# Substitutions in a minibinder against a Streptomyces cytoplasmic protein

The target was a cytoplasmic protein from an unclassified Streptomyces, or possibly one domain of it.

Target sequence: MNSPLPGESGCELMERLAEDLRKSIKKTEKQAADLAHRIAVLEAQSPPDEQQIKALKQTLAVVEAKLEEERRALADLETVISENC

Starting binder: MNKKIKEQIEELEEIAKALKDTNKSFDEVIKKVDIDDDDDDDDDDLYELRKLSAQHKMALSEIRMAAREFRDMFKEEEKQ

Co-folded model of the target and the binder:
Amino acid sequence: MNSPLPGESGCELMERLAEDLRKSIKKTEKQAADLAHRIAVLEAQSPPDEQQIKALKQTLAVVEAKLEEERRALADLETVISENC
Amino acid sequence: MNKKIKEQIEELEEIAKALKDTNKSFDEVIKKVDIDDDDDDDDDDLYELRKLSAQHKMALSEIRMAAREFRDMFKEEEKQ
Repeated sequence: MNSPLPGESGCELMERLAEDLRKSIKKTEKQAADLAHRIAVLEAQSPPDEQQIKALKQTLAVVEAKLEEERRALADLETVISENC
Repeated sequence: MNKKIKEQIEELEEIAKALKDTNKSFDEVIKKVDIDDDDDDDDDDLYELRKLSAQHKMALSEIRMAAREFRDMFKEEEKQ
């Protein structure tokens, strides 16, 4: 039987956000992997479609930046959860 | 004490919804990029992805800030 502590519902919300971030990261990782695969296929064509490859590489860069930010936010959130919840 | 925590929880719930909505829009644009072969809309799609990524980054920054605020409240609890 637990007394309510300050921040107890904050811990529950932080855990839910961490799970949401884990799911988002998993999807973003798949998006990056699928883009990288499609780029490799196009690069192997003869001749390669250079305009499409360029567009997909720019898209991949956006997805990879998004993934990095998601990972940083999750790491900070998990640290707070681990230390205080 | 409960007012500040309640306000933080409400803000985080709004941020969580914004993250989910932004991710859904991001996924929809990514699917267009994966399907389209010879579409001149590629520059428009990239612009939209960059915009959505910036919105997503802002929401993530707010989550990181709120996590720090909860950590600070836990440190105050330890002083007692």

All structures and effects on binding below are a prediction model's best guesses, and none was measured.

## 1. I9T and F70W

I9, in the binder's first helix, touched target S9, while F70, in its second, lay against target G10 and M14. The variant was predicted to leave affinity essentially unchanged, so the starting binder remained the baseline. T9 shifted to target L13, and W70 additionally reached C11, V80, N84 and C85, without evident net benefit.

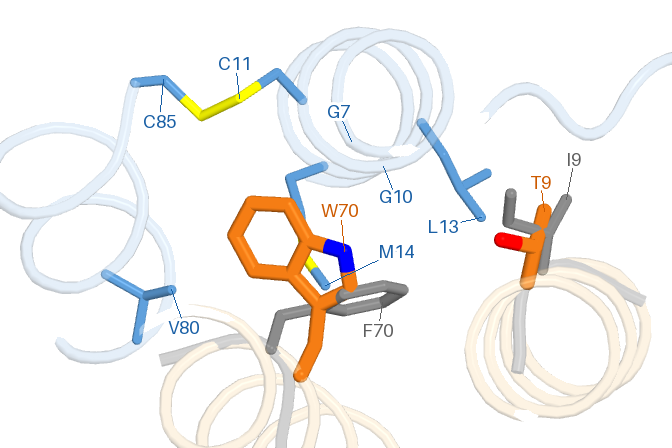
F70W and I9T near target G10, L13, M14 and V80, with old side chains gray, new ones orange and target residues blue. The close-ups each come from a single predicted structure, whose polar contacts are dashed; the discussion ignores those that don't recur across predictions.

## 2. S53A and K57Q

In the second helix, S53 grazed target V62 and K66, and K57 formed a salt bridge with E69. The modelled interaction was about as strong as before, and neither substitution was kept. Q57 still touched target E69, suggesting that the charge pair was dispensable.

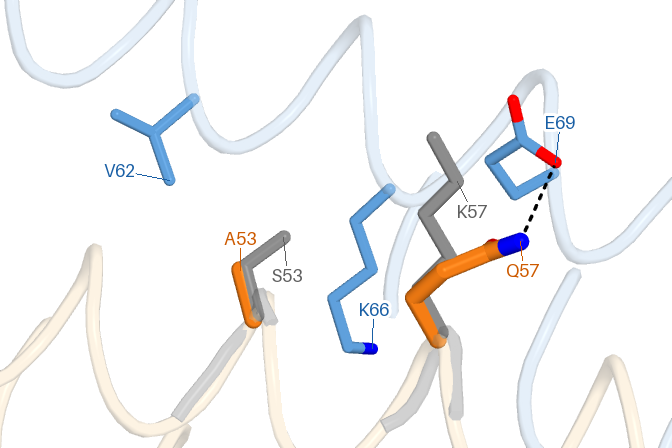
K57Q and S53A with target V62, K66 and E69.

## 3. D27E, D37N, H56R and F74Y

D27 paired with target K27 and hydrogen-bonded to Q31, while loop residue D37 paired with R38. H56 rested on target K66 and E70, and F74 on G7, C11 and N84. The variant was expected to reduce affinity and was discarded. E27 lost the hydrogen bond, N37 lost the salt bridge, and Y74 retained only target G7. R56 paired with target E70 but approached the like-charged K66. Any of these could have contributed.

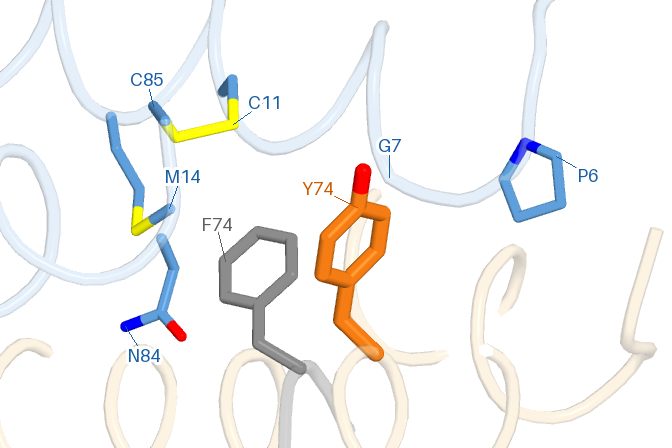
F74Y with target G7, C11 and N84.

## 4. I9V, A16M, L46W and S53Q

I9 and A16 in the first helix touched target S9 and, lightly, L17; L46 and S53 in the second met Q58 and, lightly, V62 and K66. Predicted stability hardly moved, and the baseline stood. V9 reached target L13, M16 lay on R16 and L17, and W46 and Q53 met V62. Contacts lost by binder L12, E13 and F26 may have offset these gains.

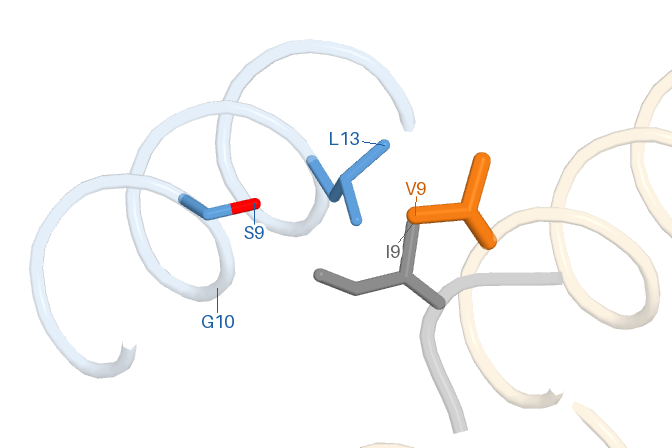
I9V with target S9, G10 and L13.

## 5. D27Q and A67W

D27 engaged target K27 and Q31, and A67, in the second helix, sat against V80. By the model, this variant was less likely to bind, and it was dropped. Q27 barely reached either partner, while W67 met target L17, A73 and L77 instead of V80. Lost polar contacts or excess bulk could account for the decline.

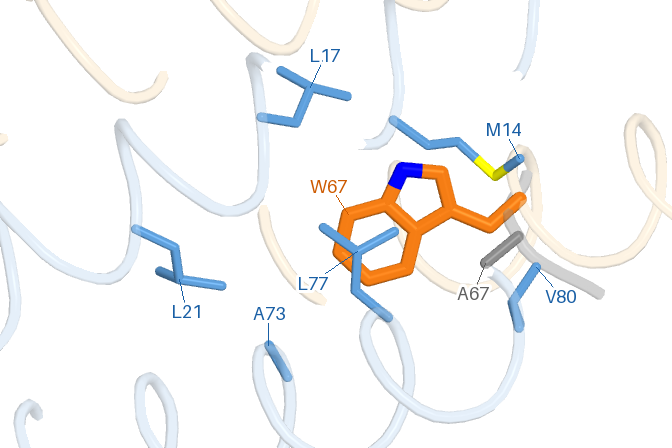
A67W with target L17, A73, L77 and V80.

## 6. I9R, E13R, L60K and E77F

I9 and E13 touched target S9 and L13, respectively. L60, midway along the second helix, lay across target E69, E70 and A73, and E77 had no steady partner. The substitutions were predicted to destabilize the complex severely and were not retained. R9 hydrogen-bonded to target S9, R13 drew back from L13, and F77 reached L5 and P6. K60 bonded to the target K66 backbone but formed no salt bridge, so its charge may have been poorly accommodated.

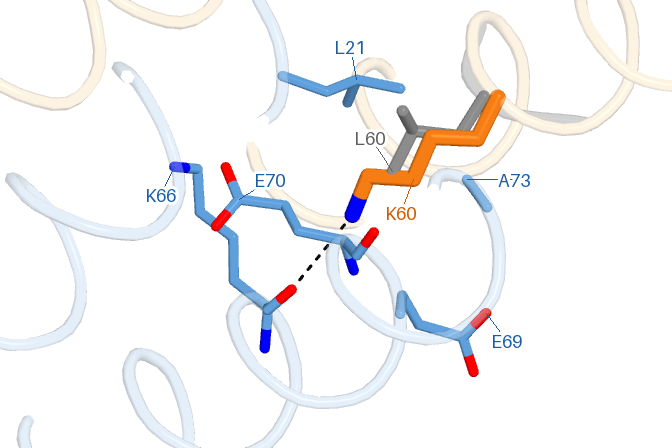
L60K with target K66, E69, E70 and A73.

## 7. I9Q and I35Y

I9 contacted target S9, and I35, at the end of the first helix, brushed R38. Expected affinity stayed level, as did the baseline. Q9 hydrogen-bonded to target S9 and touched L13, whereas Y35 found no lasting partner. Both positions appeared tolerant.

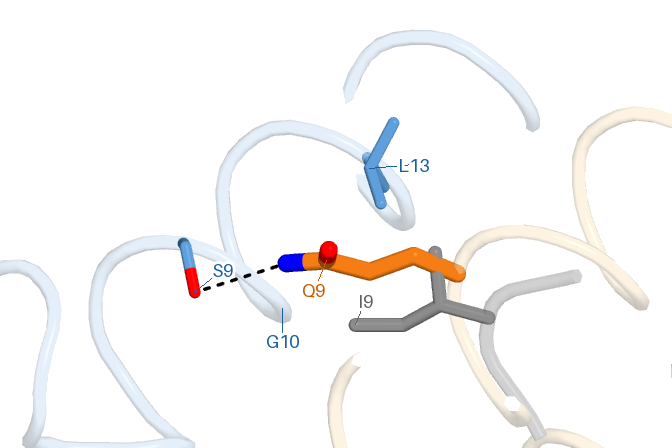
I9Q with target S9, G10 and L13.

## 8. H56Y, K57A, F70W and R71S

All four positions lay in the second helix. H56 touched target K66 and E70, K57 paired with E69, F70 covered G10 and M14, and R71 skimmed V80, E83 and N84. The modelled interaction became stronger, and this variant became the baseline.

Y56 kept the histidine's packing and added hydrogen bonds to target S24 and E70, while A57 gave up the salt bridge. W70 extended to target G7, C11, V80 and N84, and S71 hydrogen-bonded to N84. The new bonds and broader aromatic surface plausibly helped, although F70W had brought no gain alongside I9T and no substitution was isolated.

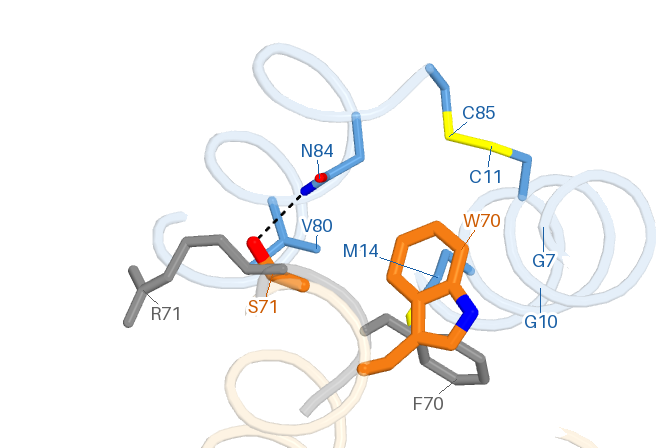
F70W and R71S with target G10, C11, M14, V80 and N84.

## 9. N23D, L49I, L60I and A67F

N23, in the first helix, hydrogen-bonded to target S24 and K66. In the second, L49 grazed target T59 and V62, L60 covered E69, E70 and A73, and A67 met M14 and V80. Affinity was expected to fall sharply, so the baseline was retained. D23 paired with target K27 and K66 but lost S24 and sat near the negative E70. I49 settled on target V62, I60 lost E70, and F67 moved to D76 and L77. Repulsion and altered packing were both possible causes.

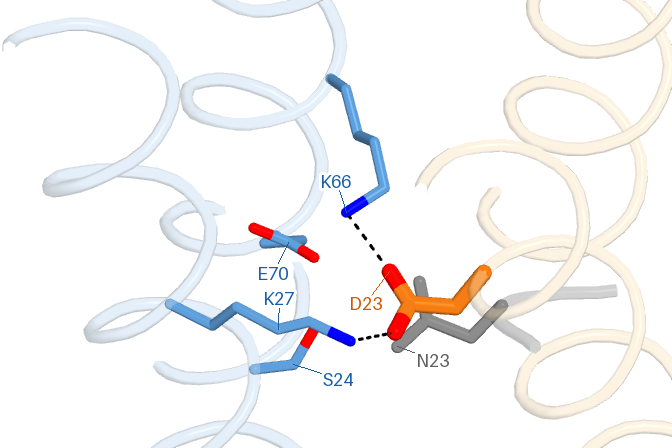
N23D with target S24, K27, K66 and E70.

## 10. I9V, K20H, L46D and W70S

I9 touched target G10, K20 paired with D20, L46 lay on Q58, and W70 spanned the patch around M14 and V80. The model rated this variant far less likely to bind, and it was set aside. V9 and D46 made only glancing contact, and H20 and S70 made none consistently. Removing the large indole was probably costly, especially as binder L12 and A67 also lost target M14.

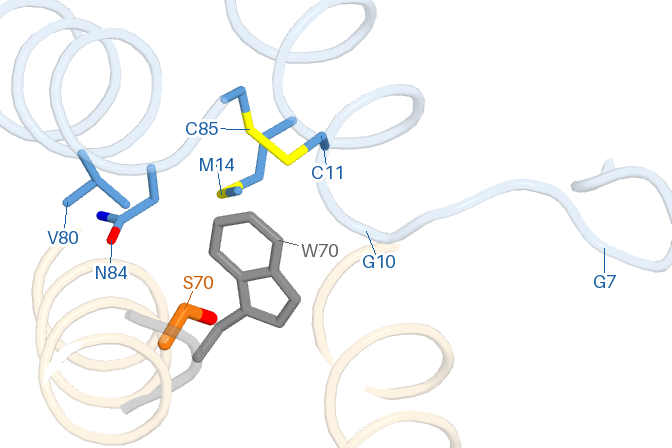
W70S with target G10, C11, M14, V80 and N84.

## 11. A16G, N23Q, D27H and R68K

In the first helix, A16 grazed target L17, N23 bonded to S24 and K66, and D27 engaged K27 and Q31. R68, in the second, paired with target D76. The complex was predicted to be less stable, and nothing was carried forward. Q23 and H27 preserved the hydrogen bonds, but the salt bridges at binder positions 27 and 68 disappeared. G16 may also have weakened the helix, as glycine often does.

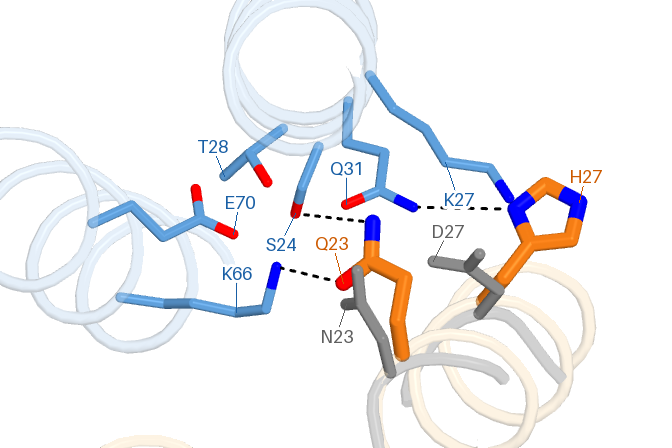
N23Q and D27H with target S24, K27, Q31 and K66.

## 12. N2F and K20Y

N2, at the binder's N-terminus, brushed target P6, and K20 formed a salt bridge with D20. The modelled interaction neither strengthened nor weakened appreciably, leaving the baseline in place. Neither aromatic residue found a steady partner, implying that this salt bridge contributed little.

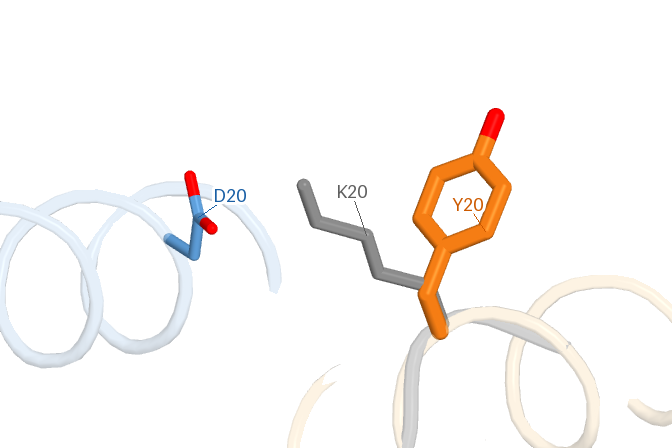
K20Y with target D20.

## 13. D34W and Y56N

Binder D34, late in the first helix, paired with target R38, and Y56 engaged S24, K66 and E70. The variant was about as likely to bind, by the model, and was not adopted. W34 lay against the target's D34 and R38, with a backbone hydrogen bond to the latter, while N56 kept only K66. Either the tyrosine's bonds were not essential or W34 compensated.

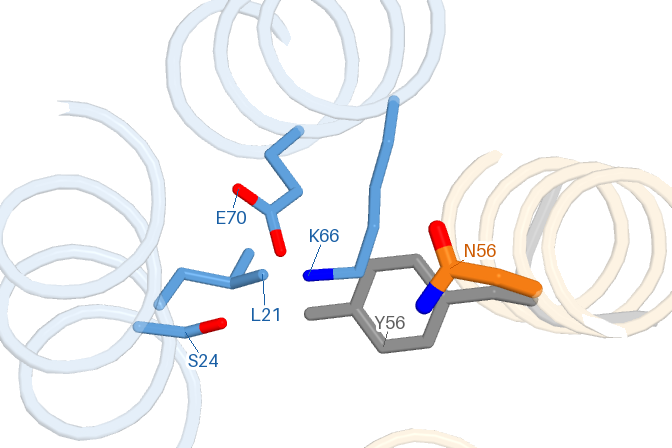
Y56N with target S24, K66 and E70.

## 14. I30M and D42L

These positions flanked the binder's loop: I30 touched target Q31, and D42 barely reached Q52 and A55. The pair was expected to enhance affinity and was carried forward as the new baseline.

M30 extended to target L35 and V63, and L42 settled against Q52, A55 and L56. A flexible methionine and a leucine in place of a carboxylate likely suited this largely nonpolar surface, though their effects were not separated. Binder D36 and D37 also gained backbone hydrogen bonds to target R38 and Q52, while binder D34 lost its salt bridge.

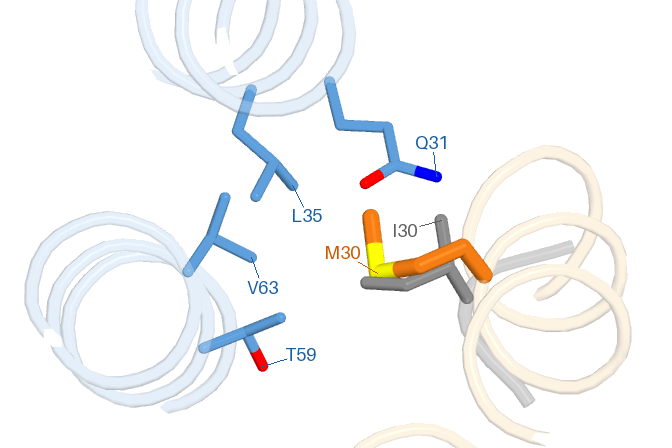
I30M with target Q31, L35 and V63.

## 15. L49N and L60F

L49 lightly touched target T59 and V62, and L60 rested on E69, E70 and A73. The modelled interaction became much weaker, and both leucines were kept. N49 remained marginal, while F60 added target L21. Binder L12, K20 and V33 lost contacts, so the ring may have displaced the helices, but the local contacts did not explain the drop.

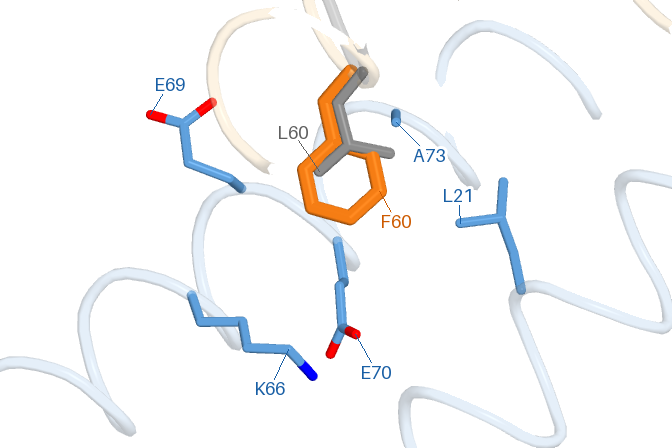
L60F with target L21, E69, E70 and A73.

## 16. E13Y, L42Q, L60Y and W70L

E13 touched target L13. Along the second helix, L42 met target Q52, A55 and L56, L60 met E69, E70 and A73, and W70 covered the patch around M14. Marked destabilization was predicted, and the variant was rejected. Y13 reached the target's N-terminal residues and bonded to E8, and Y60 bonded to E70. However, Q42 kept only a hydrogen bond to target Q52, and L70 barely met M14. Lost nonpolar packing probably outweighed the new bonds.

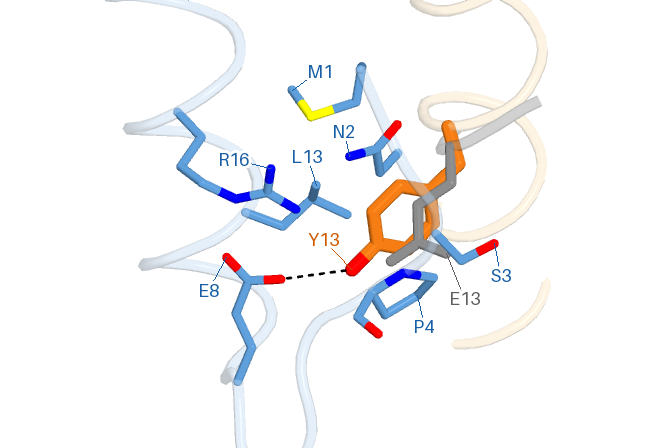
E13Y with target N2, S3, P4, E8 and L13.

## Final design and target preferences

Variant 14 was the best overall, carrying I30M, D42L, H56Y, K57A, F70W and R71S. Its interface was modelled with confidence, and it was predicted to bind far better than the starting design.

Final binder: MNKKIKEQIEELEEIAKALKDTNKSFDEVMKKVDIDDDDDDLDDDLYELRKLSAQYAMALSEIRMAAREWSDMFKEEEKQ

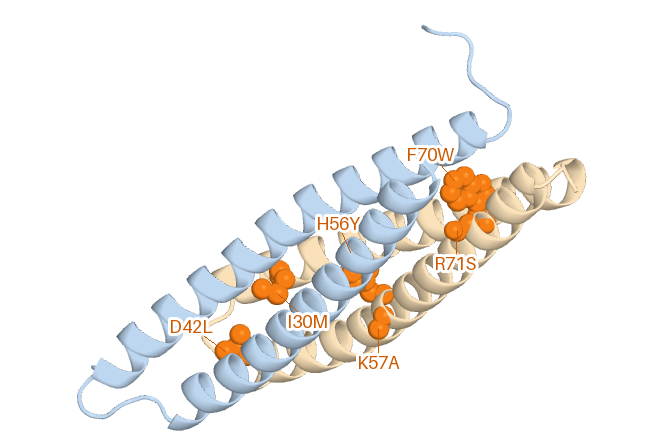
The final complex, with the target pale blue, the binder pale orange and substituted side chains as orange spheres.

The predictions favored nonpolar packing at both ends of the interface: a large aromatic at binder position 70 against target G10, M14 and V80, and methionine and leucine at binder positions 30 and 42 against target L35, A55, L56 and V63. Between them, the model preferred leucine at 60, where every replacement occurred in a variant with much lower predicted affinity, and a small residue at 67. Binder N23 and D27 supplied hydrogen bonds worth preserving, and Y56 and S71 added others, while the salt bridges from positions 20 and 57 appeared optional.

Because substitutions were always combined, these assignments remain inferences. Taken together, the predictions argued against replacing L60 or D27, enlarging A67, shrinking W70 or placing an acidic residue at binder position 23 beside target E70.